A nanobody against a Pseudomonas TonB family protein

The starting design is a 115-residue nanobody modelled against a TonB family protein from Pseudomonas. None of these binders has been made or tested, and all structures and binding effects are computed.

Target sequence: MQWFALVVSVVFSTMGWASEGFPIAQKNPKPVYSKVLVRAGITGNVVVAFTAHSDGSVSKVRVRQSDHPELARASTDAVRQWRYQPWSVSDDTPAEVEVVAPMAFRLYSDLPEGLNEWLKTVKCREITESLRDIADYAWVDSDVFYKTRGYLLSADSTAHMPNEQRLDLISKLNRRASDIVRECRNSPISKFSRHLPADIRKLL

Starting nanobody: QLQLVESGGGLVQAGGSMRLSCAASRNVDFMLVGWHRQAPGKQRELVAKIMSENTYYADSVKGRFTISRDNTKNTVYLQMNSLKVEDTAVYYCAARDFFKQKEYWGQGTQVTVSS

Computed backbone of the complex, before any changes:
């Protein structure tokens, strides 16, 4: 199973004119997108500001804007590890540069086409066979639940809901995940969707 | 989904001044915005850029041009002073949205500096 955070790093690394005249990154680890946040469906933007010094060090790390405090913490923890290639100070190259680093935490950018139909028709046997060698505490992170959470966050049928309502449905799904797999084991020819909470199933 | 519209170009005598405006259709506060120019027969080149309060200028315009922004109007300006015939070009506004990883360009405004 794969999901990715897309972190837009410093201006200097992505486009020719965007990087012109700015410091060259030496070490720019991406923020850690924890499993807890991914499972909860928490996404958003963070803007971090910091000072890059001519010796390559970073200081004065601060959050300018954040959609969630844990995303902000992940961002500042990463930026405090950032290093730049040292540069020589001159009339045209100052000793310090202020940098504004926008960071995006995104999920579900690559869900398959036909996800709604697949969720409505996939049989329990397919799910339980795919999980045969997976410990029960990890079932919530498996592909079927990843795809169900992605559907709840991105589908046209949920577009009218406030994000808080969609996150509540995700929380309910996550609490039920182990029980849903056990129910599927008892009814392998049934559809997976029959075992979803009714308020989730009706959105398919 | 971001539109950029340049204005303020025209004809000016050498030594004169002119201010270009780049009006954005929505907030560009956390985008990198740049002014570029393309003279006849030449490649497009960066003139100046701004992100937050950080600015950069090409060597050919340092001391003569100033980039600034008014976030209440979603507008970025290029004040051009001590204009030279060599400043004659089509001037383009561009913005880079790092959250969406997209780059937007305006259609350009002609600046002509006569001797």
């Amino acid at each position: 199973m794969q999901w990715f955070a897309l972190v837009v790093s410093v201006v200097f690394s992505t486009m020719g004119w965007a990087s012109e005249g700015f410091p060259i990154a030496q070490k720019n680890p991406k923020p850690v997108y924890s499993k807890v946040l991914v499972r909860a469906g928490i996404t958003g933007n963070v803007v971090v500001a910091f000072t890059a010094h001519s010796d390559g060090s970073v200081s004065k790390v601060r959050v300018r804007q954040s959609d969630h405090p844990e995303l902000a913490r992940a961002s500042t923890d990463a930026v405090r590890q950032w290093r730049y290639q040292p540069w020589s100070v001159s009339d045209d190259t100052p000793a310090e540069v202020e940098v504004v680093a926008p960071m995006a935490f995104r999920l579900y950018s690559d869900l398959p086409e036909g996800l709604n139909e697949w969720l409505k028709t996939v049989k329990c046997r397919e799910i339980t066979e795919s999980l045969r060698d997976i410990a029960d505490y990890a079932w919530v992170d498996s592909d079927v639940f990843y795809k169900t959470r992605g559907y709840l966050l991105s589908a046209d049928s949920t577009a009218h809901m406030p994000n808080e309502q969609r996150l509540d449905l995700i929380s309910k799904l996550n609490r039920r995940a182990s029980d849903i797999v056990r129910e599927c084991r008892n009814s392998p020819i049934s559809k997976f969707s029959r075992h979803l909470p009714a308020d989730i199933r009706k959105l398919l | 989904q971001l539109q950029l519209v340049e204005s303020g170009g025209g004809l000016v005598q050498a030594g004169g001044s002119m201010r270009l405006s780049c009006a954005a259709s929505r907030n560009v506060d956390f985008m990198l915005v740049g002014w570029h120019r393309q003279a006849p027969g030449k490649q497009r080149e960066l003139v100046a850029k701004i992100m937050s309060e950080n600015t950069y200028y090409a060597d050919s315009v340092k001391g003569r041009f100033t980039i600034s922004r008014d976030n209440t109007k979603n507008t970025v300006y290029l004040q051009m002073n001590s204009l030279k015939v060599e400043d004659t070009a089509v001037y383009y506004c561009a913005a880079r949205d790092f959250f969406k990883q997209k780059e937007y360009w305006g259609q350009g405004t002609q600046v002509t500096v006569s001797s």

Numbering is sequential along each chain, without an antibody scheme. Residues belong to the binder unless marked as the target's.

The nanobody sits across a loop and a patch of strands. In the loop, target W17 is surrounded by the binder's L32, H36, L46, K49, A94 and E103, with K49 also hydrogen bonding to the loop backbone. On the strands, F30 meets target V47, while M51, F98 and F99 gather around target P102. Each variant is compared with the parent sequence, the best design so far.

Q: Is the M51->Y variant worth pursuing for binding?

A: Not for binding, which is predicted to be about the same, so the parent stays. In CDR2, M51 touches target V11, V100 and P102. Tyrosine instead meets target F22 and V99 and hydrogen bonds to the backbone of target V100. The pose shifts and K49 loses a backbone hydrogen bond, so gains and losses may cancel.

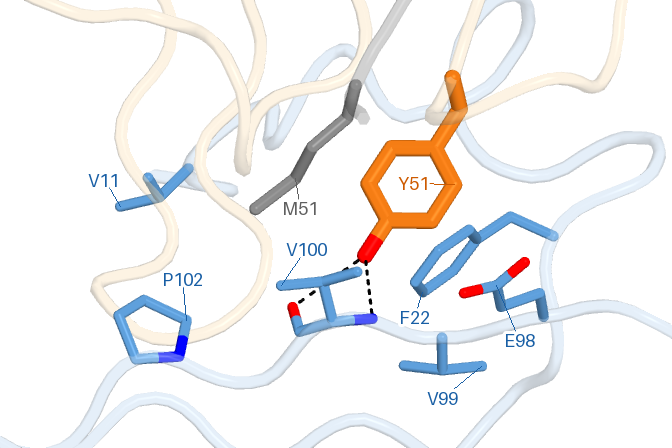
M51->Y near target F22, V99 and V100, with the old side chain gray, the new one orange and target residues blue. Each close-up shows one of several predicted models, with close polar atoms joined by dashes; a bond that most other predictions lack is treated as absent in the text.

Q: Does F98->L weaken the interaction between the binder and the target?

A: Yes, it weakens the predicted interaction. In CDR3, F98 lies against target V11 and P102, and with leucine no reliable pose emerges. The smaller side chain may cover this nonpolar patch less well in the present arrangement.

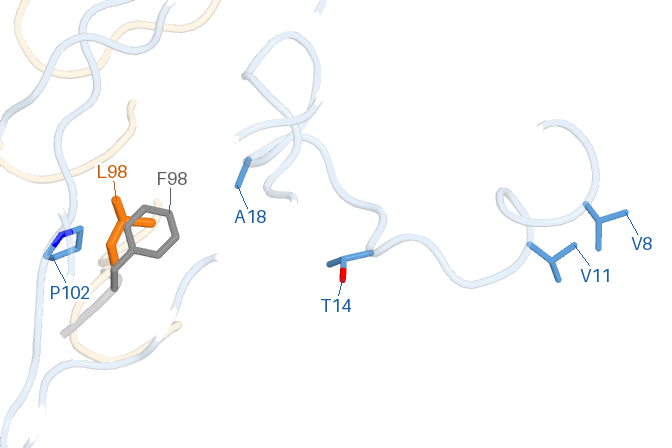
F98->L near target V11 and P102.

Q: Can you tell me if R96->Y compromises binding?

A: Predicted binding is intact but no better, so arginine stays. This CDR3 residue rests on target M15, and tyrosine reaches target W17 as well. Meanwhile, E103 loses its packing against that tryptophan, suggesting an even trade.

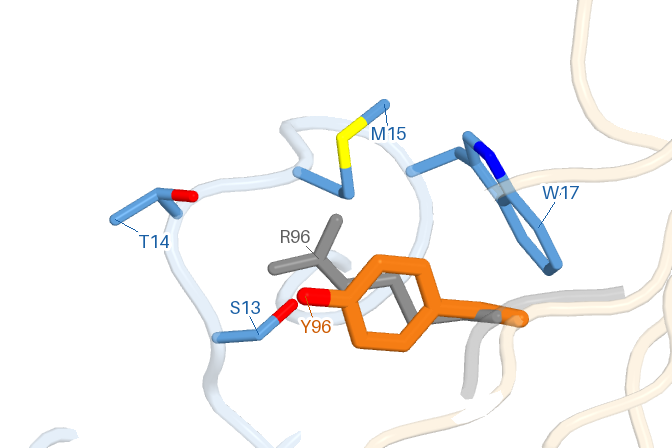
R96->Y near target M15 and W17.

Q: Does the N54->G + F99->T variant lose or gain affinity relative to the parent sequence?

A: It loses predicted affinity. In the parent, N54 of CDR2 hydrogen bonds to the backbone of target E98, and F99 of CDR3 covers target N45, V47, P102 and M103. The variant cannot be placed confidently, and either smaller residue could be responsible.

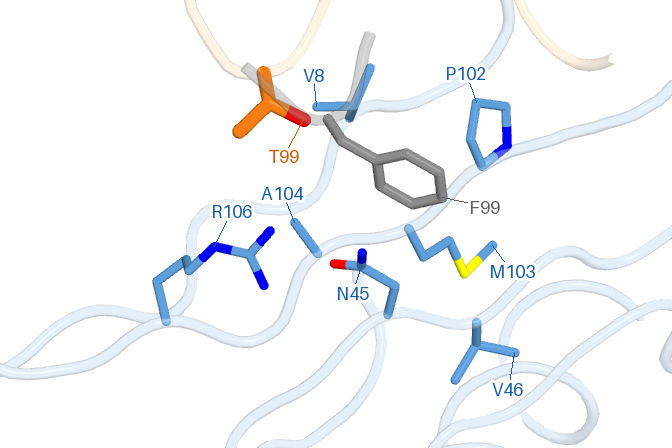
F99->T laid onto the parent's pose, near target N45, P102 and M103.

Q: Does F99->S compromise recognition of the target?

A: Yes, modelled recognition is compromised, and the pose is uncertain. This replacement isolates position 99. A small polar serine probably cannot stand in for the broad ring lying across target V47, P102 and M103.

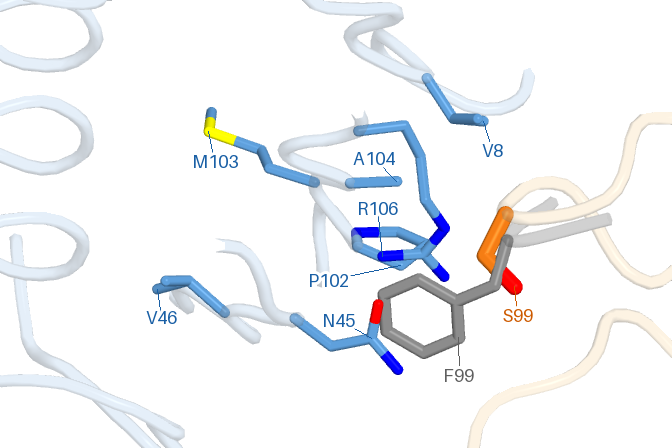
F99->S laid onto the parent's pose, near target P102 and M103.

Q: Is V33->P + F98->G worth pursuing?

A: No, it is predicted to bind worse, with no dependable pose. V33 in CDR1 only grazes target W17, but proline could distort the backbone there. Glycine removes the ring that meets target V11 and P102. The two effects cannot be separated.

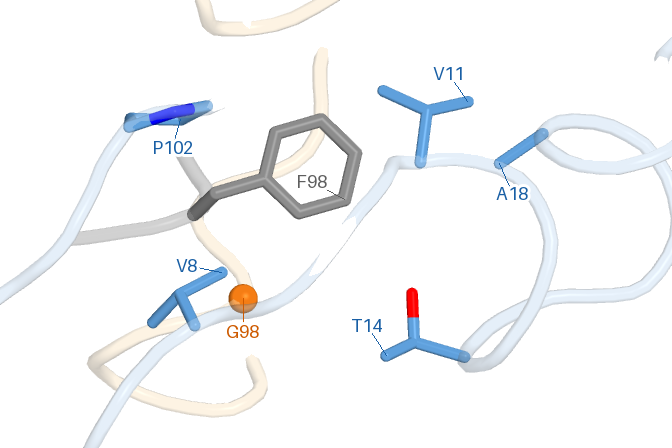
F98->G laid onto the parent's pose, near target V11 and P102.

Q: Does L32->I + F98->P weaken the interaction?

A: Yes, the computed interaction weakens, and its geometry is unclear. L32 in CDR1 normally touches target W17 and A18. Isoleucine branches closer to the backbone and may fit differently, while proline removes the F98 ring and may bend CDR3.

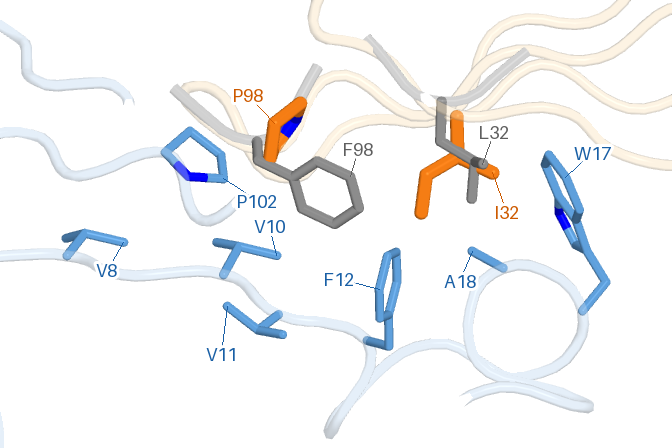
L32->I + F98->P near target V11, W17, A18 and P102.

Q: Can you tell me if G34->T + F98->Y compromises binding?

A: Yes, predicted binding is compromised, and no convincing pose appears. G34 in CDR1 sits at the edge of target W17, where threonine could crowd it. Tyrosine adds a hydroxyl to a ring facing nonpolar target V11 and P102. Either might be costly.

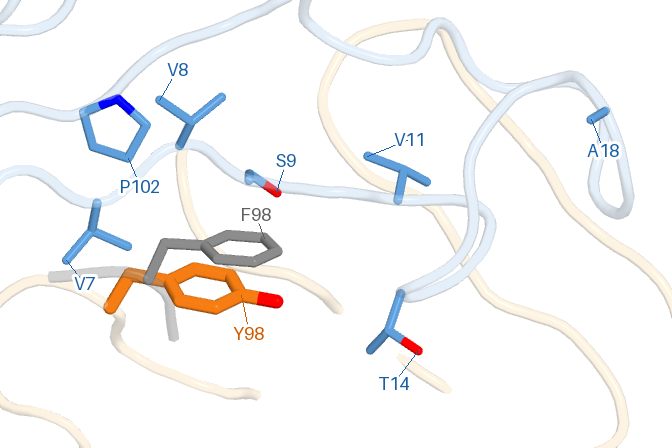
F98->Y near target V11 and P102.

Q: Would you kindly say whether F30->H + F99->L loses or gains affinity?

A: It is expected to lose affinity. F30 in CDR1 and F99 both lean on target V47. One ring becomes more polar and the other gives way to a smaller side chain, which plausibly thins the hydrophobic packing, though there is no trustworthy pose to show it.

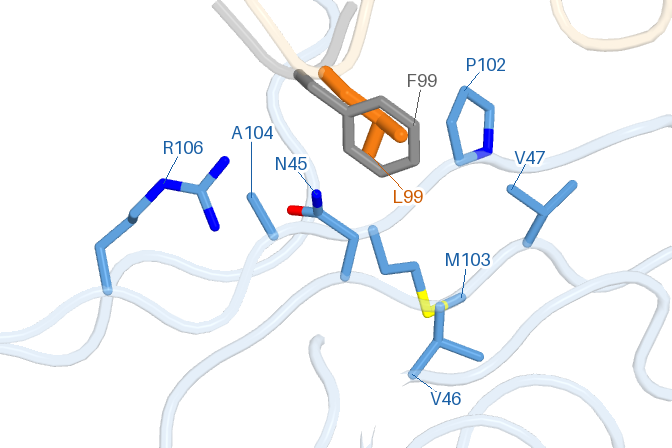
F99->L near target N45, V47 and P102.

Q: Does S52->F compromise recognition of the target?

A: No, predicted recognition improves, and this variant becomes the parent sequence. S52 in CDR2 hydrogen bonds to target R64, whereas phenylalanine lies on target V47 and V100. Neighboring E53 gains a salt bridge to target R64, although F99 loses touch with target V47. Covering two valines while the arginine keeps a partner probably explains the gain.

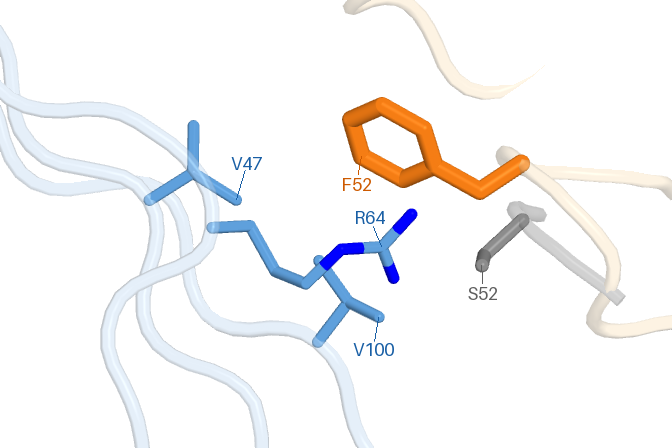
S52->F near target V47, R64 and V100.

Q: Is the R96->L variant worth pursuing for binding?

A: Not for binding, which is essentially unchanged in the prediction, so the parent is kept. R96 now rests on target W17, and leucine does the same. The positive charge appears to add little here.

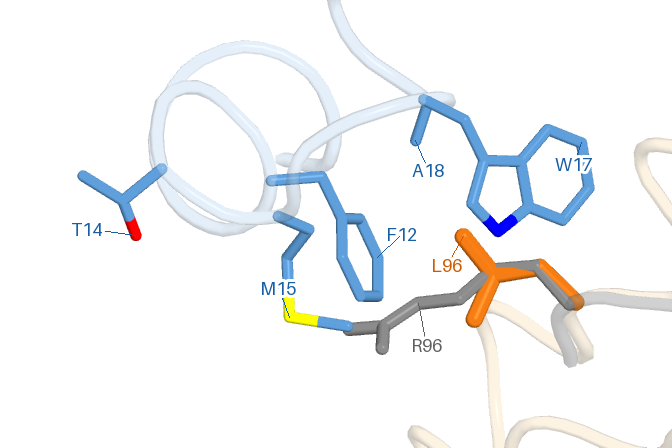
R96->L near target M15 and W17.

Q: Does F30->V + F98->I weaken the interaction?

A: No, the modelled interaction tightens, and both replacements carry forward. Valine keeps the contact with target Q65, while isoleucine keeps target P102 but gives up target A18. The pose shifts: L32 gains target V10 and F12, and K49 bonds to the backbone of target V11 while releasing target A18 and E20. The benefit may come from this reseating, and neither replacement can claim it alone.

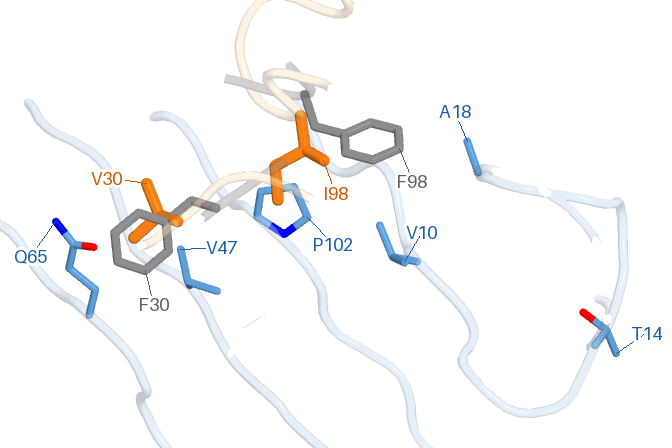
F30->V + F98->I near target V47, Q65 and P102.

Q: Can you tell me if K49->M + I98->L compromises binding?

A: Yes, computed binding suffers. K49 in CDR2 hydrogen bonds to the backbone of target V11 and G16. Methionine still lies against the loop but has no amino group to make those bonds. Leucine keeps target P102 and adds target V10, so the lost bonds seem the likelier cause, though the pair leaves this unproven.

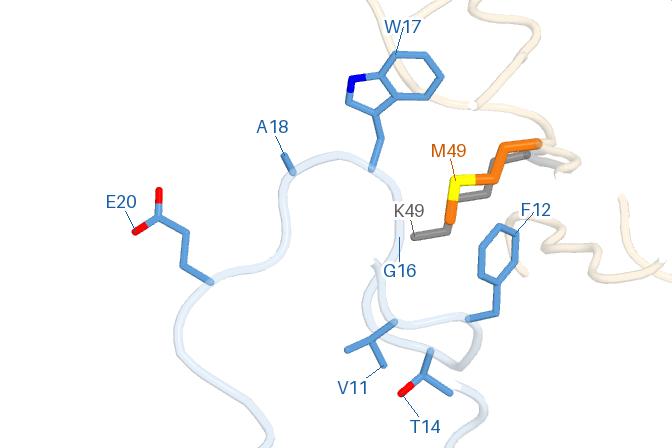
K49->M near target V11, F12, G16 and W17.

Q: Does F52->E + R96->Y lose or gain affinity relative to the parent sequence?

A: It loses a great deal of predicted affinity and has no credible pose. F52 lies on target V47, R64 and V100, and R96 touches target A18. Tyrosine at 96 is neutral in an earlier parent, which points toward glutamate. A charge probably suits the valines poorly, even with an arginine nearby.

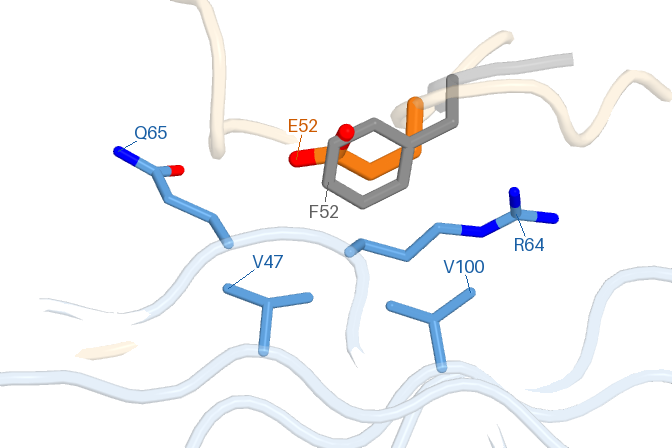
F52->E near target V47, R64 and V100.

Q: Does M51->S + F52->D compromise recognition of the target?

A: Yes, predicted recognition is severely compromised, and the binder's placement is uncertain. M51 covers target F12 and V100, right beside the F52 patch. Serine and aspartate together probably strip CDR2 of much of its hydrophobic face.

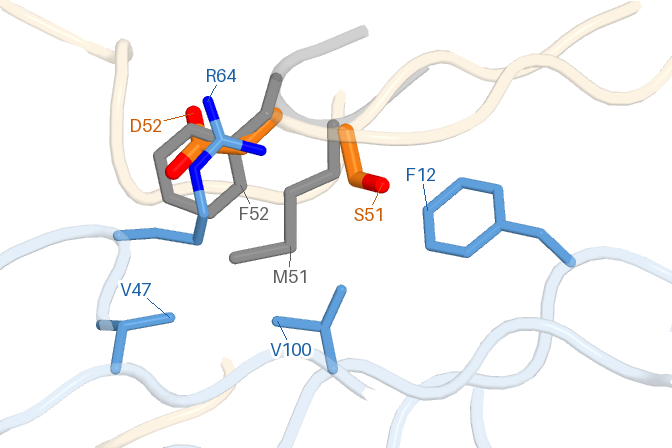
M51->S + F52->D laid onto the parent's pose, near target F12, V47 and V100.

Q: Is Y56->Q + I98->F worth pursuing?

A: Yes, it is predicted to bind better, and both replacements are kept. Y56 in CDR2 lies along target S13, T14 and M15. Glutamine touches target F12 and M15, giving up a hydrogen bond to the latter's backbone. The restored F98 reaches target V8 and V10 as well as P102, and K49 adds a bond to the backbone of target T14. The ring's wider reach may help, but its share is not isolated.

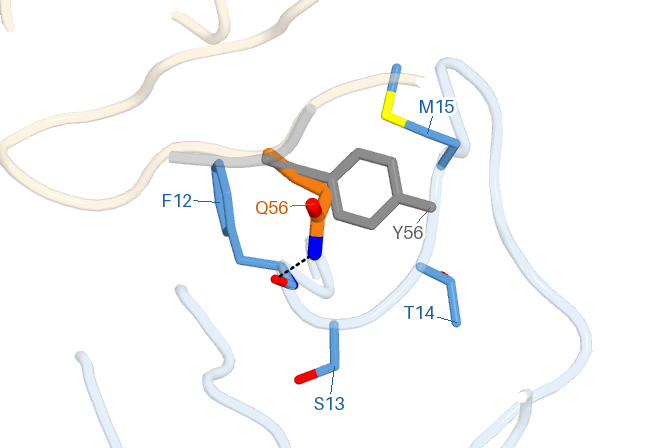
Y56->Q near target F12, T14 and M15.

Q: Which design is best overall?

A: That last variant, which differs from the start by F30->V + S52->F + Y56->Q. It is predicted to bind far better than the start, with moderate confidence in the modelled interface.

Final nanobody: QLQLVESGGGLVQAGGSMRLSCAASRNVDVMLVGWHRQAPGKQRELVAKIMFENTQYADSVKGRFTISRDNTKNTVYLQMNSLKVEDTAVYYCAARDFFKQKEYWGQGTQVTVSS

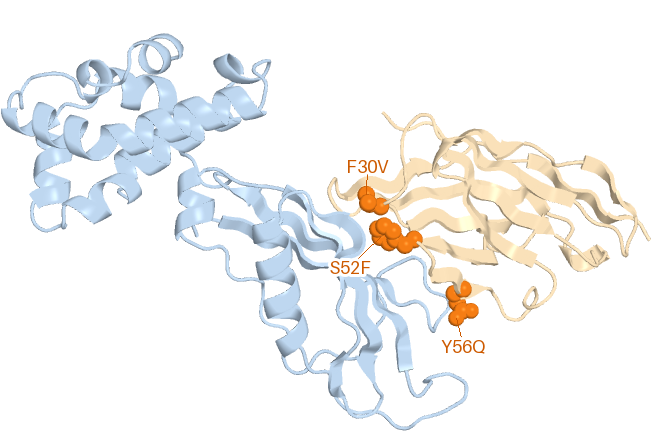
The final complex, with the target pale blue, the binder pale orange and side chains that differ from the start as orange spheres.

Q: What does this target want from a binder?

A: The predictions favor hydrophobic cover for its strands. F52 on target V47 and V100 is the one gain traced to a single replacement. M51 lies beside it, F99 spans the patch around target V47 and M103, and F98 covers target V8, V10 and P102. Position 98 seems to need nonpolar bulk, with the best shape depending on the pose, and valine can serve at 30.

For the loop, the favored design offers hydrogen bonds from K49 to the backbone and encloses target W17 with the binder's L32, H36, L46, A94, R96 and E103. Position 96 tolerates other large side chains. The predictions argue against acidic residues at 52, small polar ones at 99 and, less certainly, glycine or proline at 98 or losing the hydrogen bond donor at 49.